The target is a NUDIX hydrolase from Bacillota.

Target sequence: MIQHNHSLIIIKNSAPGIKTKYLTYYDERWDCKLFPNLKTADKDNEAFIISNLSNDLGIPKKEIKCKYISSRVQEKYSVSHNENRVYNHRLYEVEFINIPKIMNENDFSIKSRHYYWMTISEMEKDDNIMKKNMEVVDFVKECEK

Starting binder: SIILLGTFDDEELLDYMEFLLDEMKEEKAKTGGKDTKKLRRLRRQYDATLEVYERDVARRAKRRKKKQ

Co-folded model of the target and the binder:
Amino acid sequence: MIQHNHSLIIIKNSAPGIKTKYLTYYDERWDCKLFPNLKTADKDNEAFIISNLSNDLGIPKKEIKCKYISSRVQEKYSVSHNENRVYNHRLYEVEFINIPKIMNENDFSIKSRHYYWMTISEMEKDDNIMKKNMEVVDFVKECEK
Amino acid sequence: SIILLGTFDDEELLDYMEFLLDEMKEEKAKTGGKDTKKLRRLRRQYDATLEVYERDVARRAKRRKKKQ
């Protein structure tokens, strides 16, 4: 049985009277802004997520909180391969105790990766996101109520 | 289904395209072949995934030429 295990990460920035923004990055491979994502680790996935974000953003691990929110599991039989495939997509929310000053900008670069704070409305107006990744936006919306 | 685009390898891309074709087939059967909003979205996702896969294939072909 083949398993496709992926973790989606939401990082929110909100303030009173301001719409919630989510951290995305530009992915050159997909030519699209994506939510941070990782192949799910077999063990200690929350620690794995914290470690990867710490490395990517330069934030100390002790300042990163990671919480499992939800998952979507589908099992599909592949006629072409005569076997079942399991798609397990997990959603985690990450919070930072202290946000670095560079991340106060609406977009910024860290270690050659470019990041953007986006509202759901802004994502829904982005042609590439809606063409390529609409289901992820919908999944986040469902999990946020 | 949810697309987690940044981490898909070539095998996962092919599997996802197969999944999307199956979803399109199911939608066509359910609706009698109507070009629904869901079907158009599935087709766009398939096309986007295929573009990524074709780019990966082109990169591998370039690497083989450099080694020769």
């Amino acid at each position: 049985m083949i398993q496709h295990n992926h973790s989606l990460i939401i990082i929110k920035n909100s303030a009173p009277g301001i719409k919630t923004k989510y951290l995305t990055y530009y992915d050159e491979r997909w030519d699209c802004k994506l939510f941070p994502n990782l192949k799910t680790a077999d063990k200690d996935n929350e620690a794995f997520i914290i470690s990867n974000l710490s490395n990517d953003l330069g934030i100390p691990k002790k300042e990163i909180k990671c919480k499992y929110i939800s998952s979507r599991v589908q099992e599909k039989y592949s006629v072409s391969h005569n076997e079942n495939r399991v798609y397990n997509h997990r959603l985690y929310e990450v919070e930072f105790i202290n946000i670095p000053k560079i991340m106060n900008e609406n977009d910024f670069s860290i270690k050659s990766r470019h990041y953007y704070w986006m509202t759901i409305s802004e994502m829904e107006k982005d042609d590439n996101i809606m063409k390529k990744n609409m289901e992820v936006v919908d999944f986040v919306k469902e999990c946020e109520k | 289904s949810i697309i987690l685009l940044g981490t898909f390898d070539d095998e996962e891309l092919l599997d996802y395209m197969e999944f999307l074709l199956d979803e399109m087939k199911e939608e066509k059967a359910k609706t009698g072949g109507k070009d629904t909003k869901k079907l158009r979205r599935l087709r766009r996702q398939y096309d986007a995934t295929l573009e990524v896969y074709e780019r990966d294939v082109a990169r591998r072909a370039k690497r083989r030429k450099k080694k020769q």

All structures and effects described here are computed predictions, and none has been confirmed by experiment.

The first candidate is Glu18→Ala + Val52→Ala. In the binder's first helix, Glu18 hydrogen-bonds to target Ser78, Ser80 and His81, while Val52, in the second helix, rests against target Arg29 and Trp30. The pair is predicted to stabilize the complex and becomes the reference. Ala52 keeps the valine's partners, Ala18 only grazes the target, and binder Phe19 gains contact with target Arg85. The glutamate's hydrogen bonds seem dispensable, perhaps because they hardly repay the cost of stripping water from a charge.

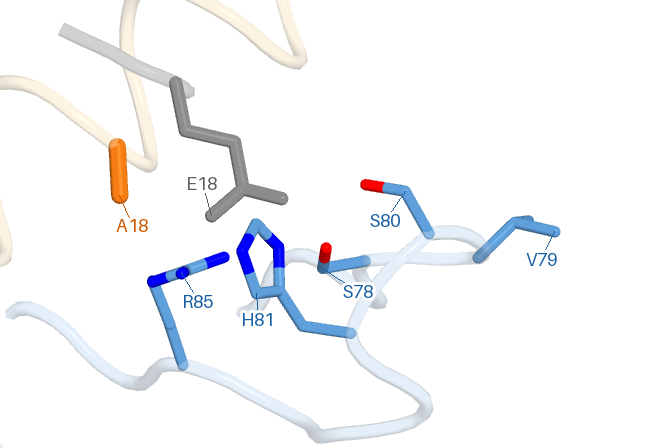
Glu18→Ala beside target Ser78, Ser80, His81 and Arg85, with the old side chain gray, the new one orange and the target's residues blue. The close-ups each come from a single predicted structure, whose polar contacts are dashed; the text counts only contacts that most of the models share.

Next comes Leu4→Val + Gly6→Ser + Asp22→Glu. In the binder's N-terminal loop, Leu4 sits among target His6, Ser7, Leu8, His89 and Val136, and the Gly6 backbone bonds to target Arg29. Asp22, in the first helix, engages target Ser78 and Arg85. The predicted effect is negative. All three replacements make only glancing contact, and binder Ile2 loses target His89 and Phe139, so the loop appears to loosen.

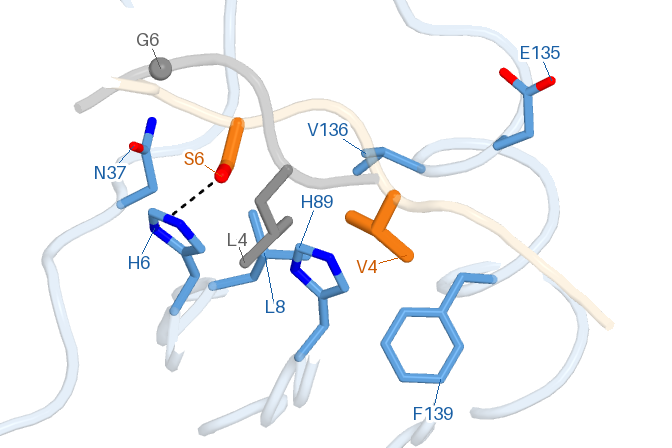
Leu4→Val and Gly6→Ser near target His6, Leu8, Asn37, His89 and Val136.

Gly6→Tyr + Phe8→Ala + Glu23→Trp alters the loop and the first helix. Gly6 and Phe8 both make backbone bonds to target Arg29, the Phe8 ring leans on target His6, and Glu23 forms a salt bridge with target Lys76. This candidate ranks higher, and all three mutations are carried forward. Tyr6 reaches target Leu8, Leu34, Asn37 and Val136 and hydrogen-bonds to Asn133. Ala8 keeps its backbone bond, and Trp23 lies along target Gln74 and Lys76. Tyrosine plausibly suits a site that is partly greasy and partly polar, though its share of the gain is not isolated.

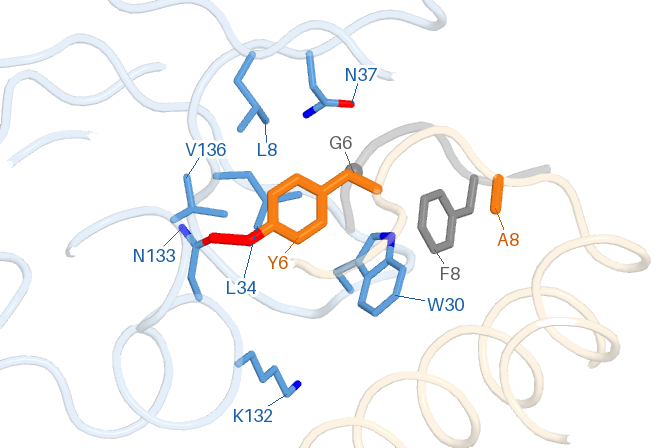
Gly6→Tyr and Phe8→Ala with target Leu8, Trp30, Leu34, Asn37, Asn133 and Val136.

In Leu4→Phe + Ala48→Leu, both side chains grow. Leu4 now lies against target Trp30 and Lys132, which Ala48 just brushes from the second helix. The combination is expected to hurt badly. Leu48 does settle against Lys132, but Phe4 gives up the leucine's contacts and makes only a backbone bond to target His89. Binder Gln45 also loses its bond to target Glu135. Two larger residues may crowd the same patch.

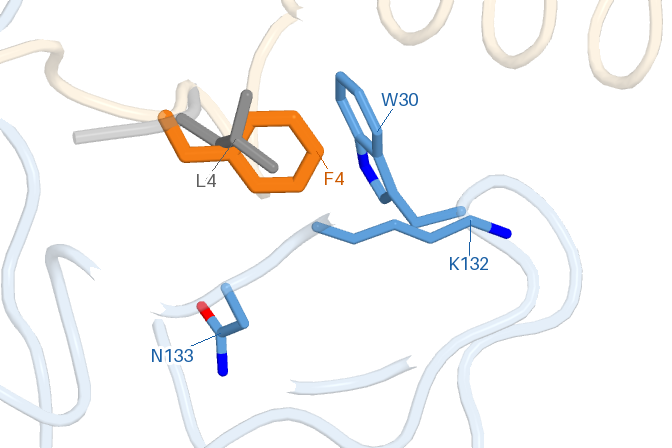
Leu4→Phe near target Trp30, Lys132 and Asn133.

Gln45→Glu puts a charge on the second-helix residue that hydrogen-bonds to target Glu135. The candidate ranks about level with the reference and is not kept. The bond is gone and two acids now sit close together, which would ordinarily carry a cost. The contacts do not explain why it is tolerated.

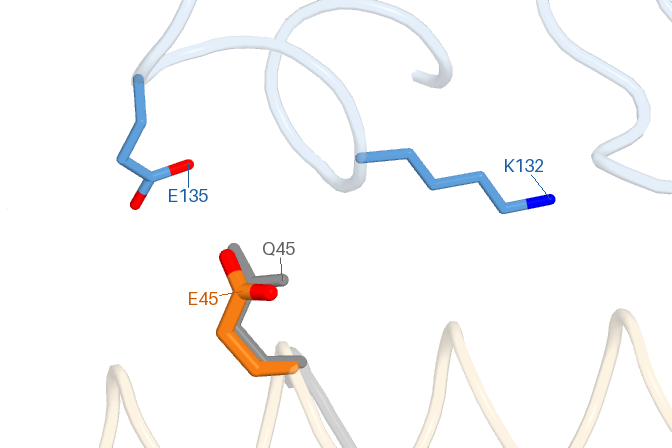
Gln45→Glu beside target Lys132 and Glu135.

Leu13→Val + Phe19→Gln changes two hydrophobic residues of the first helix. Leu13 touches target Trp30, and Phe19 nestles among target Lys76, Ser78, Arg85 and Tyr87. The prediction is a strongly destabilized complex. Val13 no longer reaches Trp30. Gln19 bonds to the backbone of target Tyr77 but lets go of Lys76 and Arg85. Lost nonpolar burial is the likely cause, since a ring can cover the long stems of lysine and arginine in a way that an amide cannot.

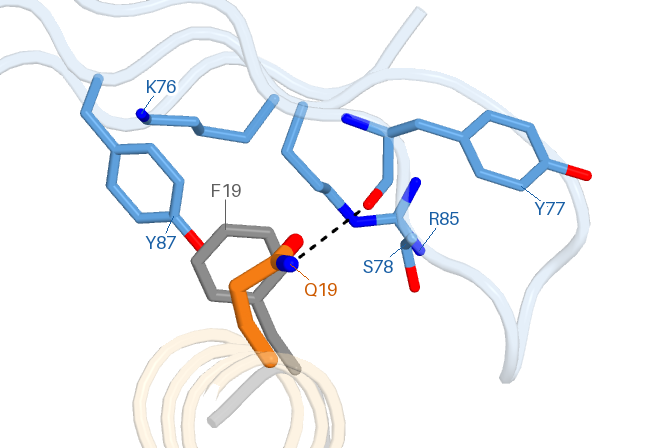
Phe19→Gln among target Lys76, Tyr77, Ser78, Arg85 and Tyr87.

Leu5→Arg + Asp15→Met + Glu51→Asn touches the loop and both helices. Leu5 contacts target His6 and Tyr87, Asp15 pairs with target His81 and Arg85, and Glu51 forms a salt bridge with target Lys132 while lying near Asp31. This candidate ranks far lower. Arg5 swings over to target Trp30 and Lys132, Met15 lies against Arg85 without balancing its charge, and Asn51 scarcely meets the target. Removing acids and adding a base probably suits this lysine- and arginine-rich surface poorly.

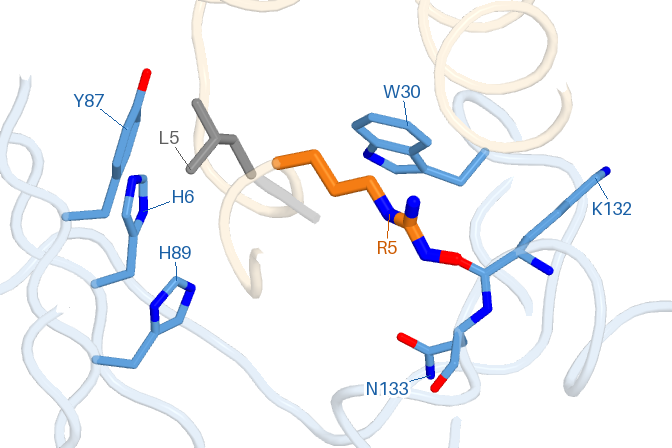
Leu5→Arg with target His6, Trp30, Tyr87 and Lys132.

Thr7→Ser removes a methyl group from a loop residue that bonds to target His6 and lies against Asn37, Leu38 and Lys39. The mutation is expected to help, and it joins the reference. Ser7 now hydrogen-bonds to the backbone of target Leu38, binder Glu12 takes up a bond to target His6, and Tyr6 adds one to the backbone of target Lys132. An unbranched side chain may let the hydroxyl approach the target's strand at a better angle.

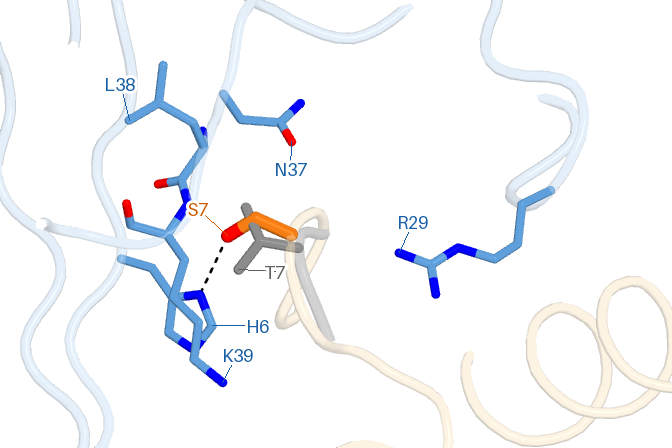
Thr7→Ser with target His6, Asn37, Leu38 and Lys39.

Leu5→Ile + Phe19→Tyr + Asp22→Glu keeps each residue in its chemical class. Leu5 meets target His6 and Tyr87, Phe19 covers target Lys76, Arg85 and Tyr87, and Asp22 bonds along target Ser78, Val79 and Ser80. The predicted effect is neutral, so the reference stands. Each replacement keeps most of its predecessor's partners, and Tyr19 adds a bond to target Gln74. Binder Glu12 loses its bonds to target His4 and His6, which may offset that gain.

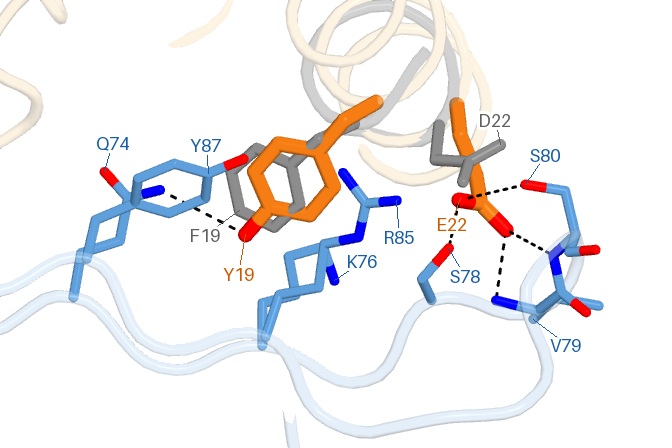
Phe19→Tyr and Asp22→Glu near target Gln74, Lys76, Ser78, Ser80, Arg85 and Tyr87.

With Ser7→His, a ring replaces the hydroxyl that bonds to the backbone of target Leu38. This is predicted to destabilize the complex. His7 still touches target Leu38 and Lys39, but the hydrogen bond disappears. Serine outranks both threonine and histidine, and it alone makes that bond, suggesting that a small, well-aimed donor matters more here than bulk.

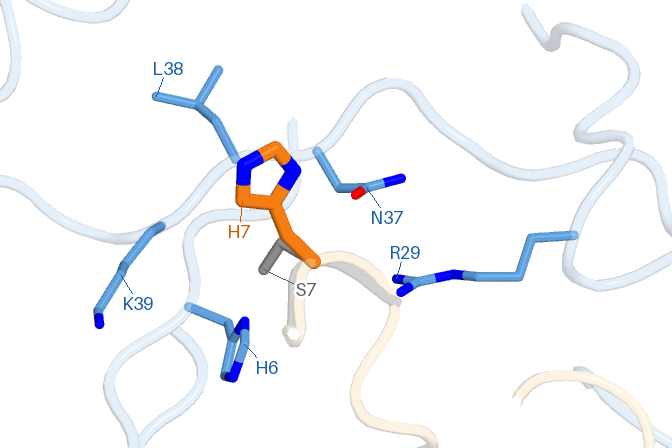
Ser7→His beside target Asn37, Leu38 and Lys39.

Tyr6→Gly + Ala8→Phe restores two starting residues. Tyr6 is surrounded by target Leu8, Trp30, Leu34, Asn37, Asn133 and Val136, whereas Ala8 offers only its backbone bond to target Arg29. The reversion ranks lower. Gly6 is left with backbone bonds, and Phe8 lies against target His6 and Tyr87. The loop's aromatic ring seems better placed at position 6 than at 8, an advantage that holds with Trp23 present in both designs.

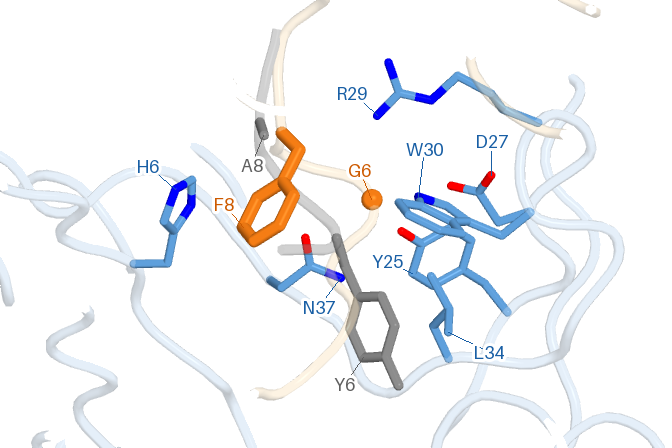
Tyr6→Gly and Ala8→Phe with target His6, Arg29, Trp30, Leu34 and Asn37.

Ala8→Gln lengthens the loop residue whose backbone bonds to target Arg29. Its predicted effect is strongly negative. Gln8 keeps that bond, adds one to target Asn37 and touches Lys39. However, binder Tyr6 loses its backbone bonds to target Arg29 and Trp30, along with its packing against Trp30. The glutamine appears to win its contacts by pulling a more valuable neighbour out of position.

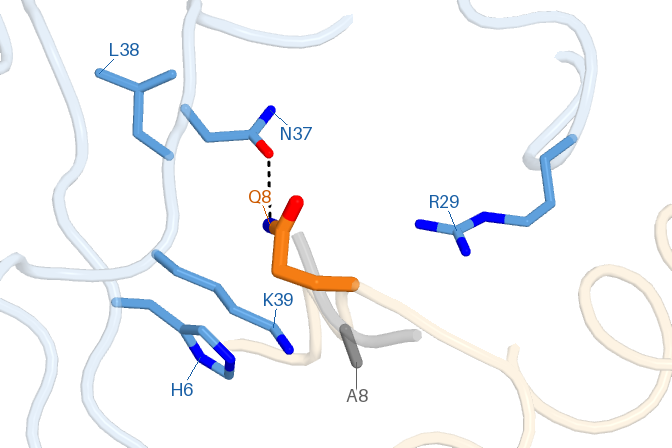
Ala8→Gln near target Arg29, Asn37 and Lys39.

Glu12→Ala + Asp56→Glu changes an acid in each helix. Glu12 bonds to target His4 and His6 and pairs with Lys39, while Asp56 forms a salt bridge with target Arg29. Together the mutations are expected to hurt. Ala12 only skims His4, and Glu56 stays against Arg29 without the salt bridge. Either loss could be responsible, and the second suggests that an acid needs the right reach as well as the right charge.

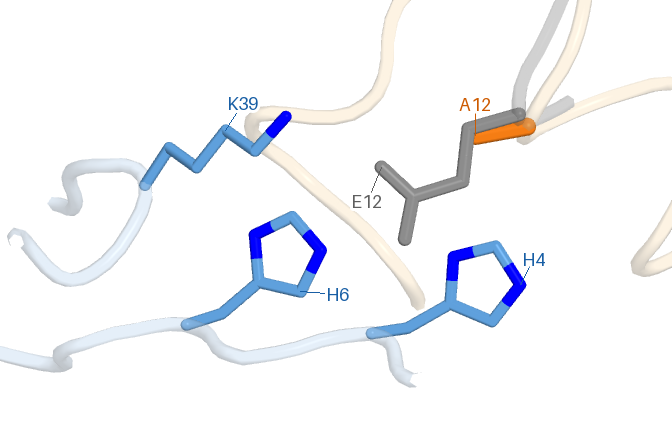
Glu12→Ala beside target His4, His6 and Lys39.

In Ile3→Val + Leu13→Phe, the loop residue resting on target His89 shrinks and the helix residue resting on target Trp30 grows. The candidate ranks below the reference. Both keep their partners, with Val3 adding target Gln74 and Phe13 adding target Arg29. Yet binder Leu4 and Tyr6 lose contacts with target Lys132, and Ser7 loses its bond to target Leu38, so a shift of the loop may outweigh the additions.

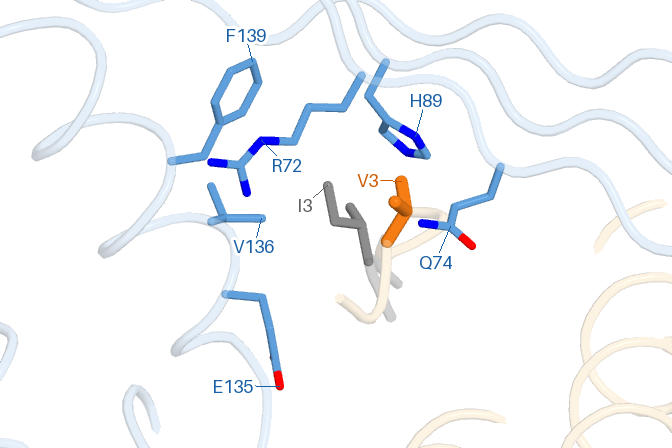
Ile3→Val near target Gln74, His89, Val136 and Phe139.

Ile2→Phe + Leu5→Pro stays within the loop, where Ile2 hardly reaches target Glu135 and Leu5 touches target His6 and Tyr87. The pair is predicted to stabilize the complex and is adopted. Phe2 spreads across target Gln74, Glu75, Lys76 and Tyr87, while Pro5 keeps His6. Binder Ile3 gains backbone bonds to target Gln74 and His89, and Ser1 bonds to target Glu135. The ring may anchor the N-terminus while proline stiffens the loop, but their contributions cannot be separated.

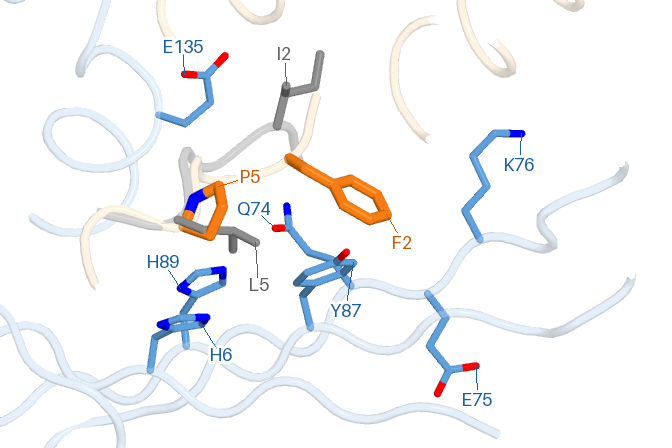
Ile2→Phe and Leu5→Pro with target His6, Gln74, Glu75, Lys76 and Tyr87.

Arg41→Glu + Arg55→Gln replaces two bases in the second helix. Arg41 pairs with target Glu135 and bonds to the backbone of Met130 and Lys131. Arg55 pairs with target Asp31 and bonds to the backbone of Glu28. The change is expected to hurt. Glu41 finds no lasting partner, and Gln55 merely lies against target Arg29. Arginine probably suits these spots because it can serve an acid and backbone carbonyls at once.

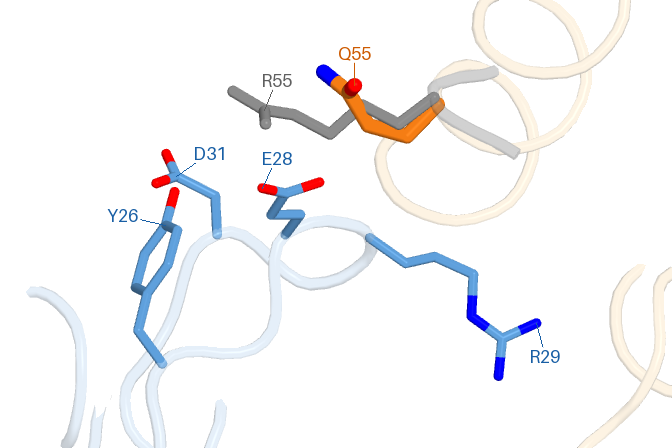
Arg55→Gln beside target Glu28, Arg29 and Asp31.

The best design overall carries Ile2→Phe + Leu5→Pro + Gly6→Tyr + Thr7→Ser + Phe8→Ala + Glu18→Ala + Glu23→Trp + Val52→Ala. It ranks far higher than the start, and its interface is modelled with confidence.

Final binder: SFILPYSADDEELLDYMAFLLDWMKEEKAKTGGKDTKKLRRLRRQYDATLEAYERDVARRAKRRKKKQ

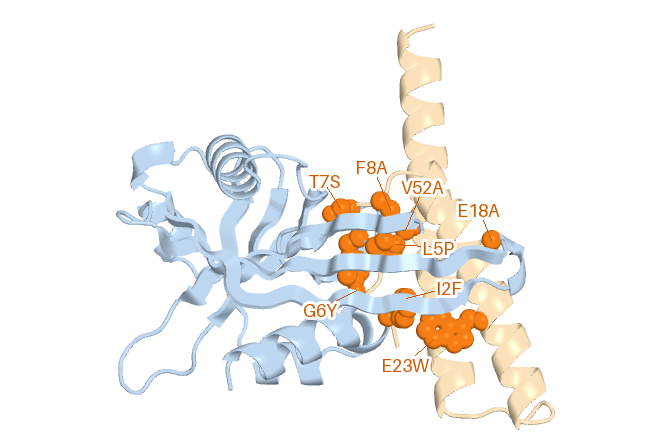
The whole final complex, with the target pale blue, the binder pale orange and the side chains that differ from the start shown as orange spheres.

Against this target, the predictions favor a closely fitted N-terminal loop. That means an aromatic residue at binder position 2 over the target strand from Gln74 to Lys76, and tyrosine at 6 reaching target Leu34, Asn133 and Val136. Around these go Ile3, Leu4 and Pro5, a small hydroxyl at 7 for the target's Leu38 backbone, and alanine at 8. In the helices, the predictions favor leucine at 13 against target Trp30 and an aromatic ring at 19 against target Lys76 and Arg85, with room for tryptophan at 23 and alanine at 18 and 52.

Charge is best matched locally, although this evidence comes from combined mutations. Binder acids at 12, 15, 51 and 56 face target Lys39, Arg85, Lys132 and Arg29 respectively, while arginines at 41 and 55 face target Glu135 and Asp31. The predictions argue against breaking these pairs, shrinking 13 while making 19 polar, enlarging 4 and 48 together, or adding bulk at 7 or 8, where even new contacts can come at the expense of the loop's fit.